# Design review: a minibinder for a Streptomyces DUF190 domain-containing protein

The target is a DUF190 domain-containing protein from Streptomyces.

Target sequence: MSFHTREAVRLTVMLDDTDTWHHKPMCSEIVHRAHRAGLAGASIFHGMEGFGGRQVVHTTRLLSMADDLPVAVVVVDTEEHVEAFLPRLEELGIEGLITVEPVRVVCFGDERAPER

Starting binder: ESRAVRRARAAMEFHVQQPPGIVHIALLRLRSAEEAEAVRRAVREYVRRHAPDGLEAELRLSEDGTRLQVIMRRRPRR

The predicted pose of the binder on its target:
């Protein structure tokens, strides 16, 4: 099995699912801005309330201080692209938590002989 | 203790438990200018206590004074 890895960051924007921007869901506006900024993609996750994990879920619920079904918009892209995108998020006046984490992206594509 | 201060402290406590190299940005809505100053004091004190852990924080207040960003990172080591 062959694969390649590349460095990237994961941007996660955690917010209330009732937030709006000009009478449309805030999470939808974040996705539209990510698309306009040329980011590789954005995913919306709903219903994070059910997680009972020790670090991520507990802190998310604590930081939001809301029992609403929290929403997360997740983008994986280069650090350069994500950092250039942050001001576009700032303009929206979101209340919540933004995290930026280093990740390695695994890409399956070419078959290659293993190298030593 | 104000709501914004509690949220800022909780965000910082969560952040110091994570591996270094992660950036957190707590986005706070403020009810008053006094709340902004209270958050600033609480963050300054917390950062001072956790400086050996590499904790750094930057605060950015919006132009209308109603929103405050607490940008957190922790340097590796120590």
């Amino acid at each position: 099995m062959s694969f390649h890895t590349r460095e990237a960051v994961r941007l996660t924007v955690m917010l209330d699912d009732t937030d709006t921007w000009h009478h449309k869901p805030m999470c939808s506006e974040i996705v539209h801005r990510a698309h306009r900024a040329g980011l590789a993609g954005a995913s919306i996750f709903h219903g994070m309330e059910g997680f009972g994990g020790r670090q991520v879920v507990h802190t998310t619920r604590l930081l939001s201080m809301a029992d609403d079904l929290p929403v997360a918009v997740v983008v994986v892209d280069t650090e350069e692209h994500v950092e250039a995108f942050l001001p576009r998020l700032e303009e929206l006046g979101i209340e919540g938590l933004i995290t930026v984490e280093p990740v390695r992206v695994v890409c399956f594509g070419d078959e290659r002989a293993p190298e030593r | 203790e104000s709501r914004a201060v509690r949220r800022a402290r909780a965000a910082m406590e969560f952040h110091v438990q994570q591996p270094p190299g992660i950036v957190h940005i707590a986005l706070l809505r403020l009810r008053s200018a006094e709340e902004a100053e209270a958050v600033r004091r609480a963050v300054r004190e917390y950062v001072r206590r956790h400086a050996p852990d590499g904790l750094e924080a930057e605060l950015r207040l919006s132009e209308d004074g109603t929103r405050l960003q607490v940008i957190m990172r922790r340097r590796p080591r120590r």

Nothing here is measured in a lab: every structure and outcome is a computed prediction.

## The first strand and its surroundings

Step 1 examines three binder swaps: phenylalanine 14 to tyrosine, isoleucine 22 to glutamate and leucine 28 to alanine. Predicted binding is greatly diminished. In the starting design, Phe14 on the first helix rests against target Thr59, loop residue Ile22 meets target Glu101, and Leu28 on the first strand grazes target Glu95. The variant cannot be placed reliably. Glu22 may repel Glu101, but its effect is not isolated.

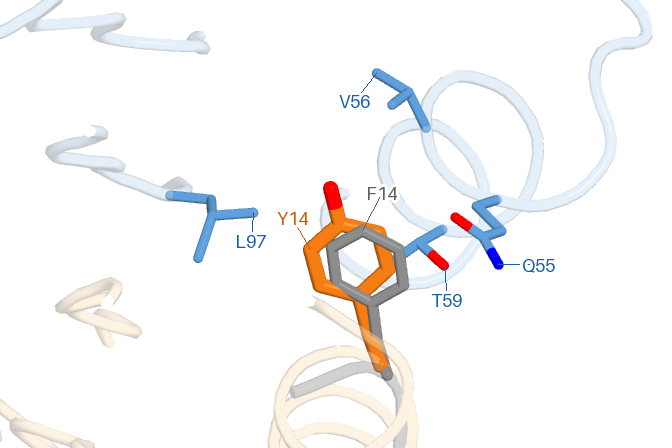
Phenylalanine 14 (gray) to tyrosine (orange), overlaid on the earlier pose, with target Gln55, Val56, Thr59 and Leu97 in blue. The close-ups each come from a single predicted structure, whose polar contacts are dashed; the text follows the consensus of the predictions, so the two can differ.

In step 2, a third-strand swap, glutamine 69 to arginine, weakens predicted binding. Gln69 hydrogen-bonds to target Glu90. Arginine could in principle pair with that acid, yet no dependable complex emerges, so complementary charge alone seems insufficient.

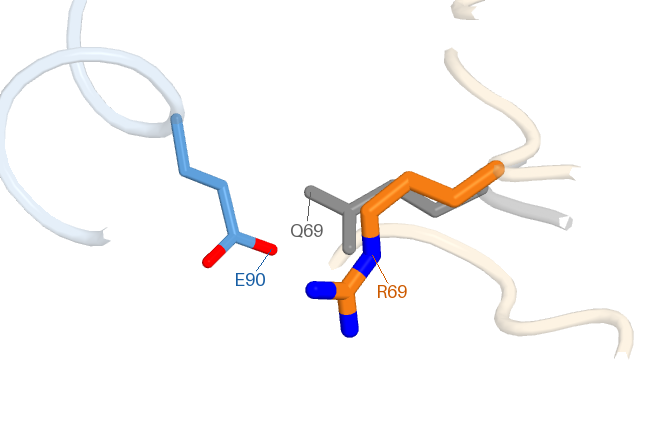
Glutamine 69 to arginine, with target Glu90.

Introduced in step 3, leucine 27 to histidine is a large setback for predicted binding. On the first strand, Leu27 nestles against target Ile94, Glu95, Gly96 and Ile98 while pairing its backbone with Gly96. The variant's placement is uncertain, plausibly because a polar ring suits those isoleucines poorly.

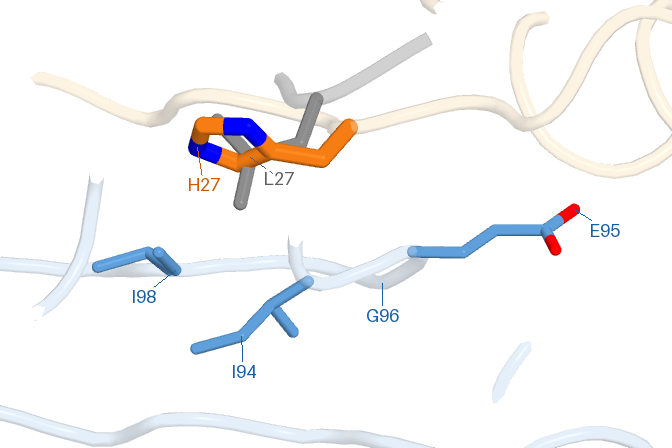
Leucine 27 to histidine, with target Ile94, Gly96 and Ile98.

Step 4 examines leucine 27 to glutamate. Modelled binding falls sharply, leaving no trustworthy pose. Burying a carboxylate against target Ile94 and Ile98, beside acidic Glu95, is probably costly.

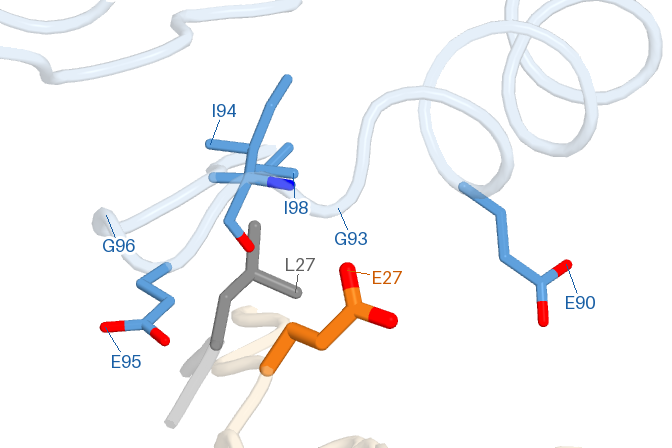
Leucine 27 to glutamate, with target Ile94, Glu95 and Ile98.

In step 5, arginine 7 to isoleucine, alanine 26 to proline and arginine 67 to asparagine together greatly weaken predicted binding. Arg7 on the first helix forms a salt bridge with target Glu95, Ala26 brushes target Gly96 and Leu97, and third-strand Arg67 leans on target Gly93. The new contacts cannot be assigned. Proline may distort the first strand, though any of the swaps could be responsible.

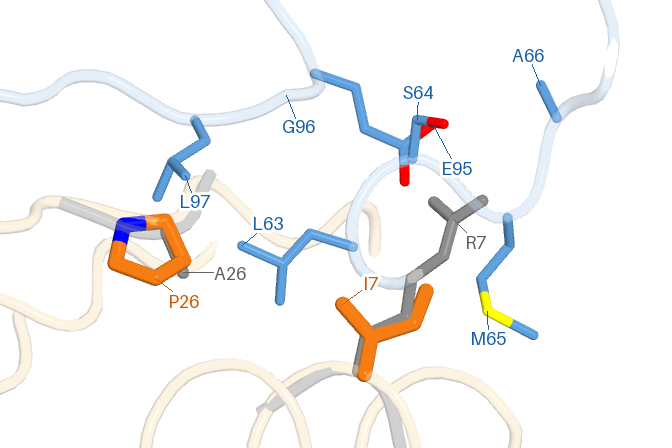
Arginine 7 to isoleucine and alanine 26 to proline, overlaid on the earlier pose, with target Met65, Glu95, Gly96 and Leu97.

Made alone in step 6, arginine 7 to serine is a major setback for computed binding. The binder has no settled placement, perhaps because serine is too short to reach target Glu95.

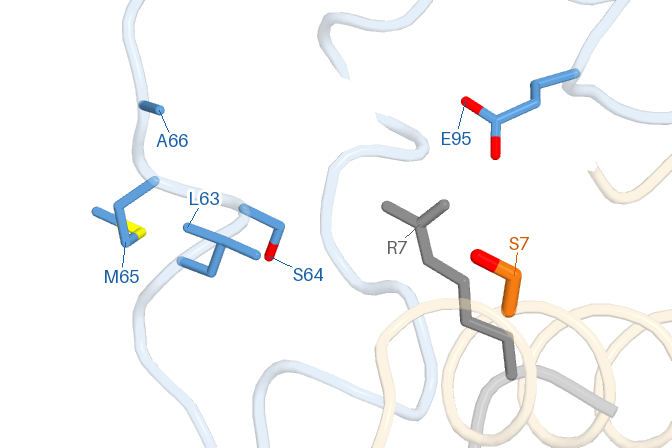
Arginine 7 to serine, with target Met65 and Glu95.

Step 7 tests leucine 27 to arginine. Predicted binding is much diminished, and the pose is unreliable. With histidine and both charges faring badly, the patch around target Ile94 and Ile98 appears to need a nonpolar partner.

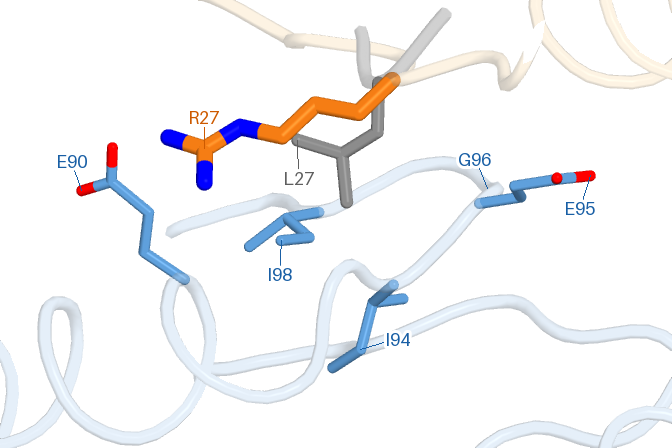
Leucine 27 to arginine, with target Glu90, Ile94 and Ile98.

In step 8, arginine 3 to asparagine, valine 23 to isoleucine and leucine 27 to valine severely weaken modelled binding. First-helix Arg3 forms a salt bridge with target Glu95, and first-strand Val23 pairs its backbone with target Val100. Shorter side chains at 3 and 27 might miss their partners, but the swaps are not separated and give no credible complex.

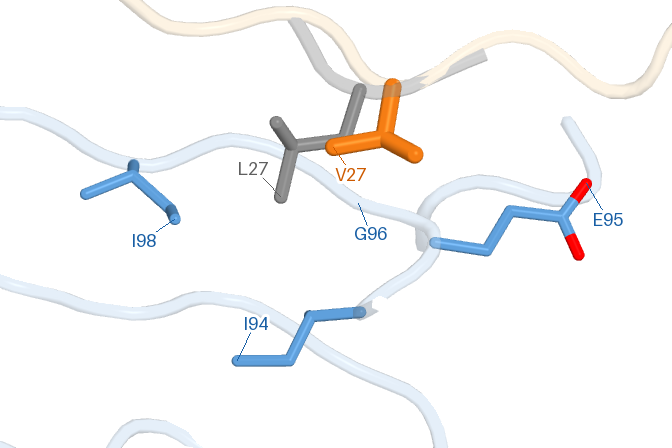
Leucine 27 to valine, with target Ile94, Gly96 and Ile98.

## The target's Gly93 loop and the binder's loop

Introduced in step 9, arginine 67 to histidine is a large setback for predicted binding. Histidine may lack the reach that brings arginine to target Gly93, although the model is too uncertain to show this.

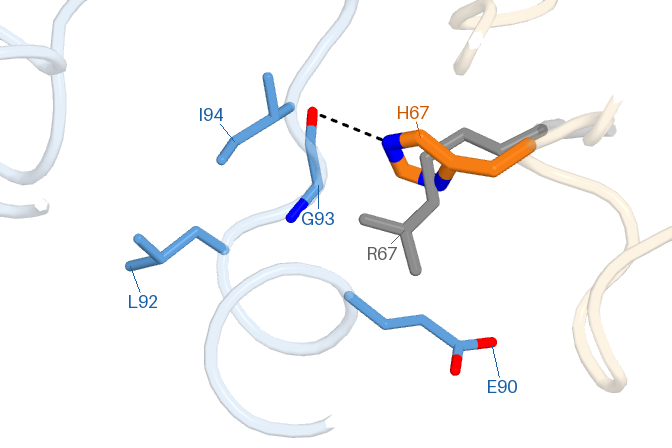
Arginine 67 to histidine, with target Glu90 and Gly93.

Step 10 examines alanine 10 to isoleucine, leucine 28 to phenylalanine and arginine 29 to glutamine. Expected binding drops steeply, with no reliable pose. First-helix Ala10 only skims target Leu63, as Leu28 does target Glu95. First-strand Arg29, however, forms salt bridges with target Asp19 and Glu95 and hydrogen-bonds to the Gly93 backbone. Losing its charge is a likely but unproven cause.

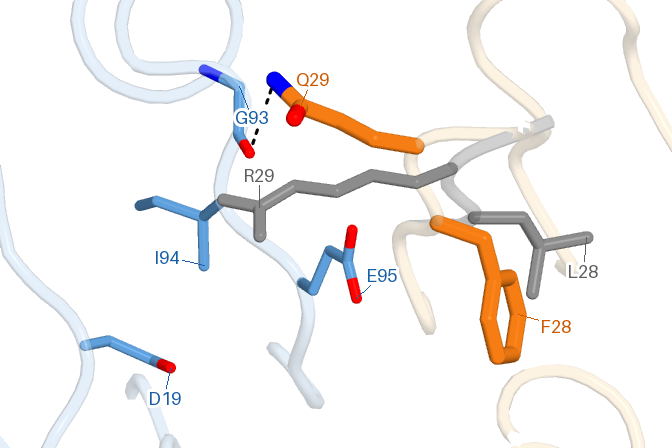
Arginine 29 to glutamine and leucine 28 to phenylalanine, with target Asp19, Gly93 and Glu95.

In step 11, a loop swap, glycine 21 to serine, greatly strengthens predicted binding. Glycine scarcely reaches target Val100 and Pro102, whereas serine sits against Pro102. Binder Ile22 gains contact with target Thr99, while binder Arg7 loses its salt bridge. Serine may add contact surface and restrain the loop leading into the first strand. This design replaces the start as the incumbent.

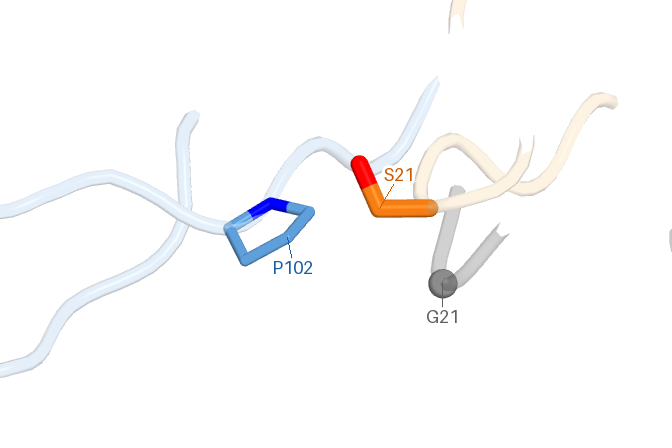
Glycine 21 to serine, with target Pro102.

Introduced into this incumbent in step 12, arginine 67 to glutamate is a major setback for modelled binding. Arg67 here lies against target Gly93 and hydrogen-bonds to its backbone. Glutamate cannot donate that bond and may repel target Glu90, which could explain the lack of a convincing complex.

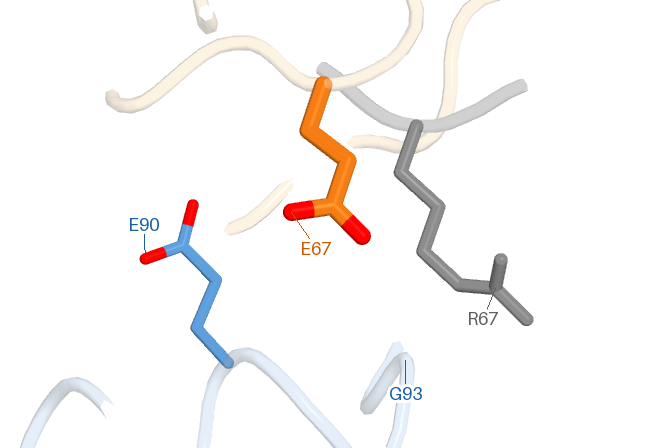
Arginine 67 to glutamate, with target Glu90 and Gly93.

## The binder's helices and the paired strands

Step 13 examines valine 47 to alanine, in the second helix. Predicted binding is enhanced, and the swap joins the incumbent. Neither residue touches the target consistently, so contacts do not explain the gain.

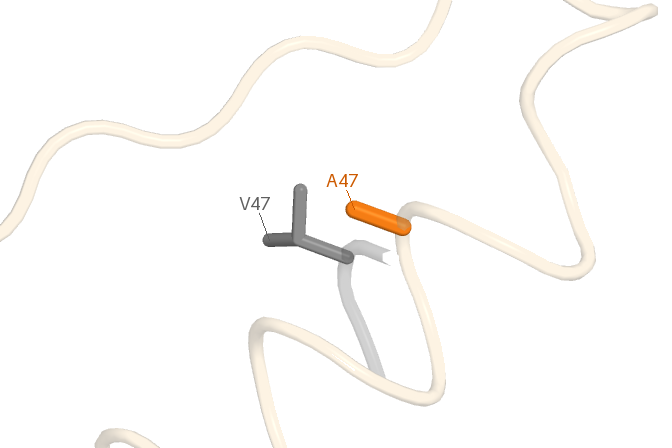
Valine 47 to alanine, with no target residue near enough to draw.

In step 14, isoleucine 22 to threonine, histidine 24 to threonine and glutamine 69 to asparagine strengthen predicted binding, and all are carried forward. Thr22 keeps isoleucine's contacts with target Thr99 and Glu101. First-strand Thr24 meets target Leu97 as well as histidine's partner, Thr99. Asn69 gives up the hydrogen bond to target Glu90.

Elsewhere, binder Arg7 regains its salt bridge, and binder Phe14 and Ile25 settle against target Thr99 and Ile98, respectively. Target Glu95 loses its contact with binder Leu27 and its hydrogen bond to the binder's Arg29 backbone. Threonine's preference for extended backbones may help the strands pair, but no single swap can be credited.

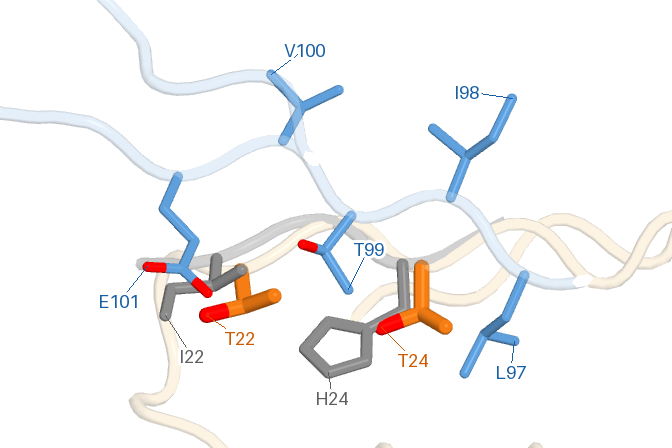
Isoleucine 22 and histidine 24 to threonine, with target Leu97, Thr99 and Glu101.

Combined in step 15, arginine 7 to proline, glutamate 13 to aspartate and arginine 29 to asparagine are a large setback for computed binding. Pro7 loses target Glu95 and may disrupt the first helix, where position 13 makes no lasting target contact before or after. Asn29 hydrogen-bonds to target Glu95 but forfeits Asp19 and Gly93. The binder shifts, parting its Phe14 from target Thr99 and its Thr24 from target Leu97.

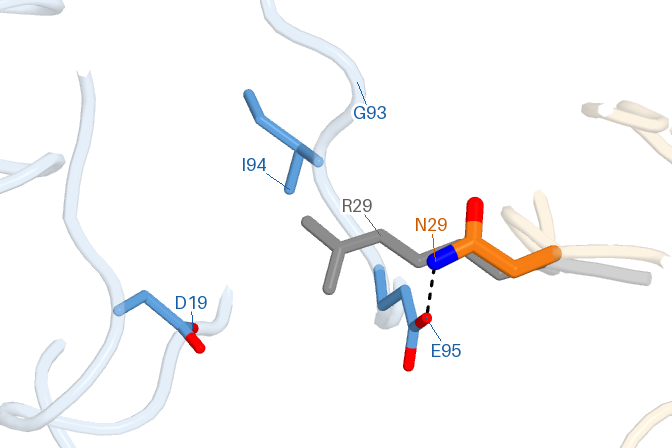
Arginine 29 to asparagine, with target Asp19, Gly93 and Glu95.

Step 16 examines alanine 11 to leucine, phenylalanine 14 to tryptophan and leucine 27 to histidine. Predicted binding is greatly diminished, and placement is uncertain. In the incumbent's first helix, Ala11 lightly touches target Met65 and Leu97, while Phe14 lies against both and Thr99. Larger residues might crowd this surface, though His27, already harmful alone, could suffice.

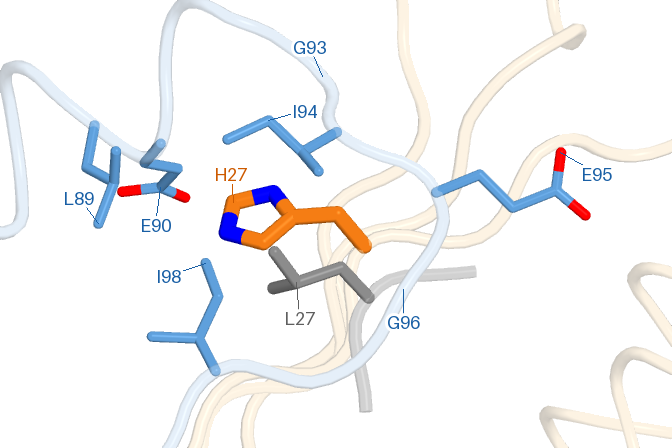
Leucine 27 to histidine, with target Leu89, Ile94 and Ile98.

In step 17, a first-helix swap, arginine 7 to glutamine, leaves predicted binding about as it is, and the incumbent stays. Gln7 replaces the salt bridge to target Glu95 with a hydrogen bond and rests against target Met65. Set beside serine's result in an earlier background, this suggests that reach matters more than charge.

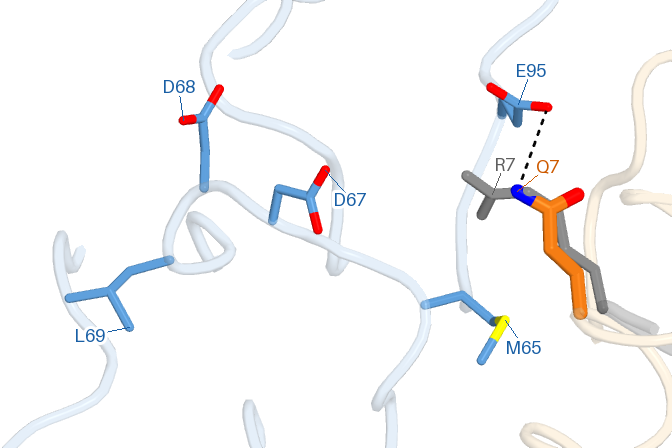
Arginine 7 to glutamine, with target Met65 and Glu95.

## The whole interface

The best design comes from step 14 and is predicted to bind far better than the start. It carries Ser21, Thr22, Thr24, Ala47 and Asn69.

Final binder: ESRAVRRARAAMEFHVQQPPSTVTIALLRLRSAEEAEAVRRAVREYARRHAPDGLEAELRLSEDGTRLNVIMRRRPRR

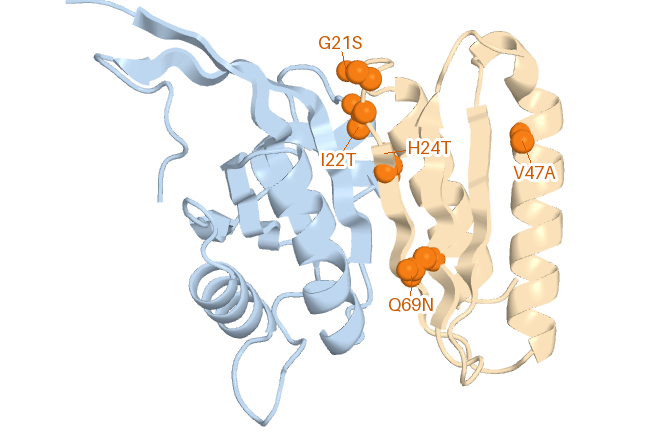
The final complex, with the target pale blue, the binder pale orange and side chains changed from the start as orange spheres.

The predictions favor a binder that pairs strand to strand, joining the backbones of its Val23, Ile25 and Leu27 to target Val100, Ile98 and Gly96. They favor leucine at 27 against the target's isoleucines and serine at 21 against target Pro102. The threonines at 22 and 24 and asparagine at 69 are supported only as a group, and Ala47 helps for unclear reasons. Aromatic Phe14 covers target Met65, Leu97 and Thr99, but is never varied alone.

Around that core, the favored design uses long, basic side chains: Arg3 and Arg7 at target Glu95, Arg6 at target Asp67, Arg29 at target Asp19 and Gly93, and Arg67 at target Gly93. Glutamine also serves at 7. The predictions argue against polar or charged residues at 27, serine at 7, histidine or glutamate at 67, arginine at 69 and, on the weaker evidence of combined swaps, shortening Arg29 or placing proline in the first helix or strand.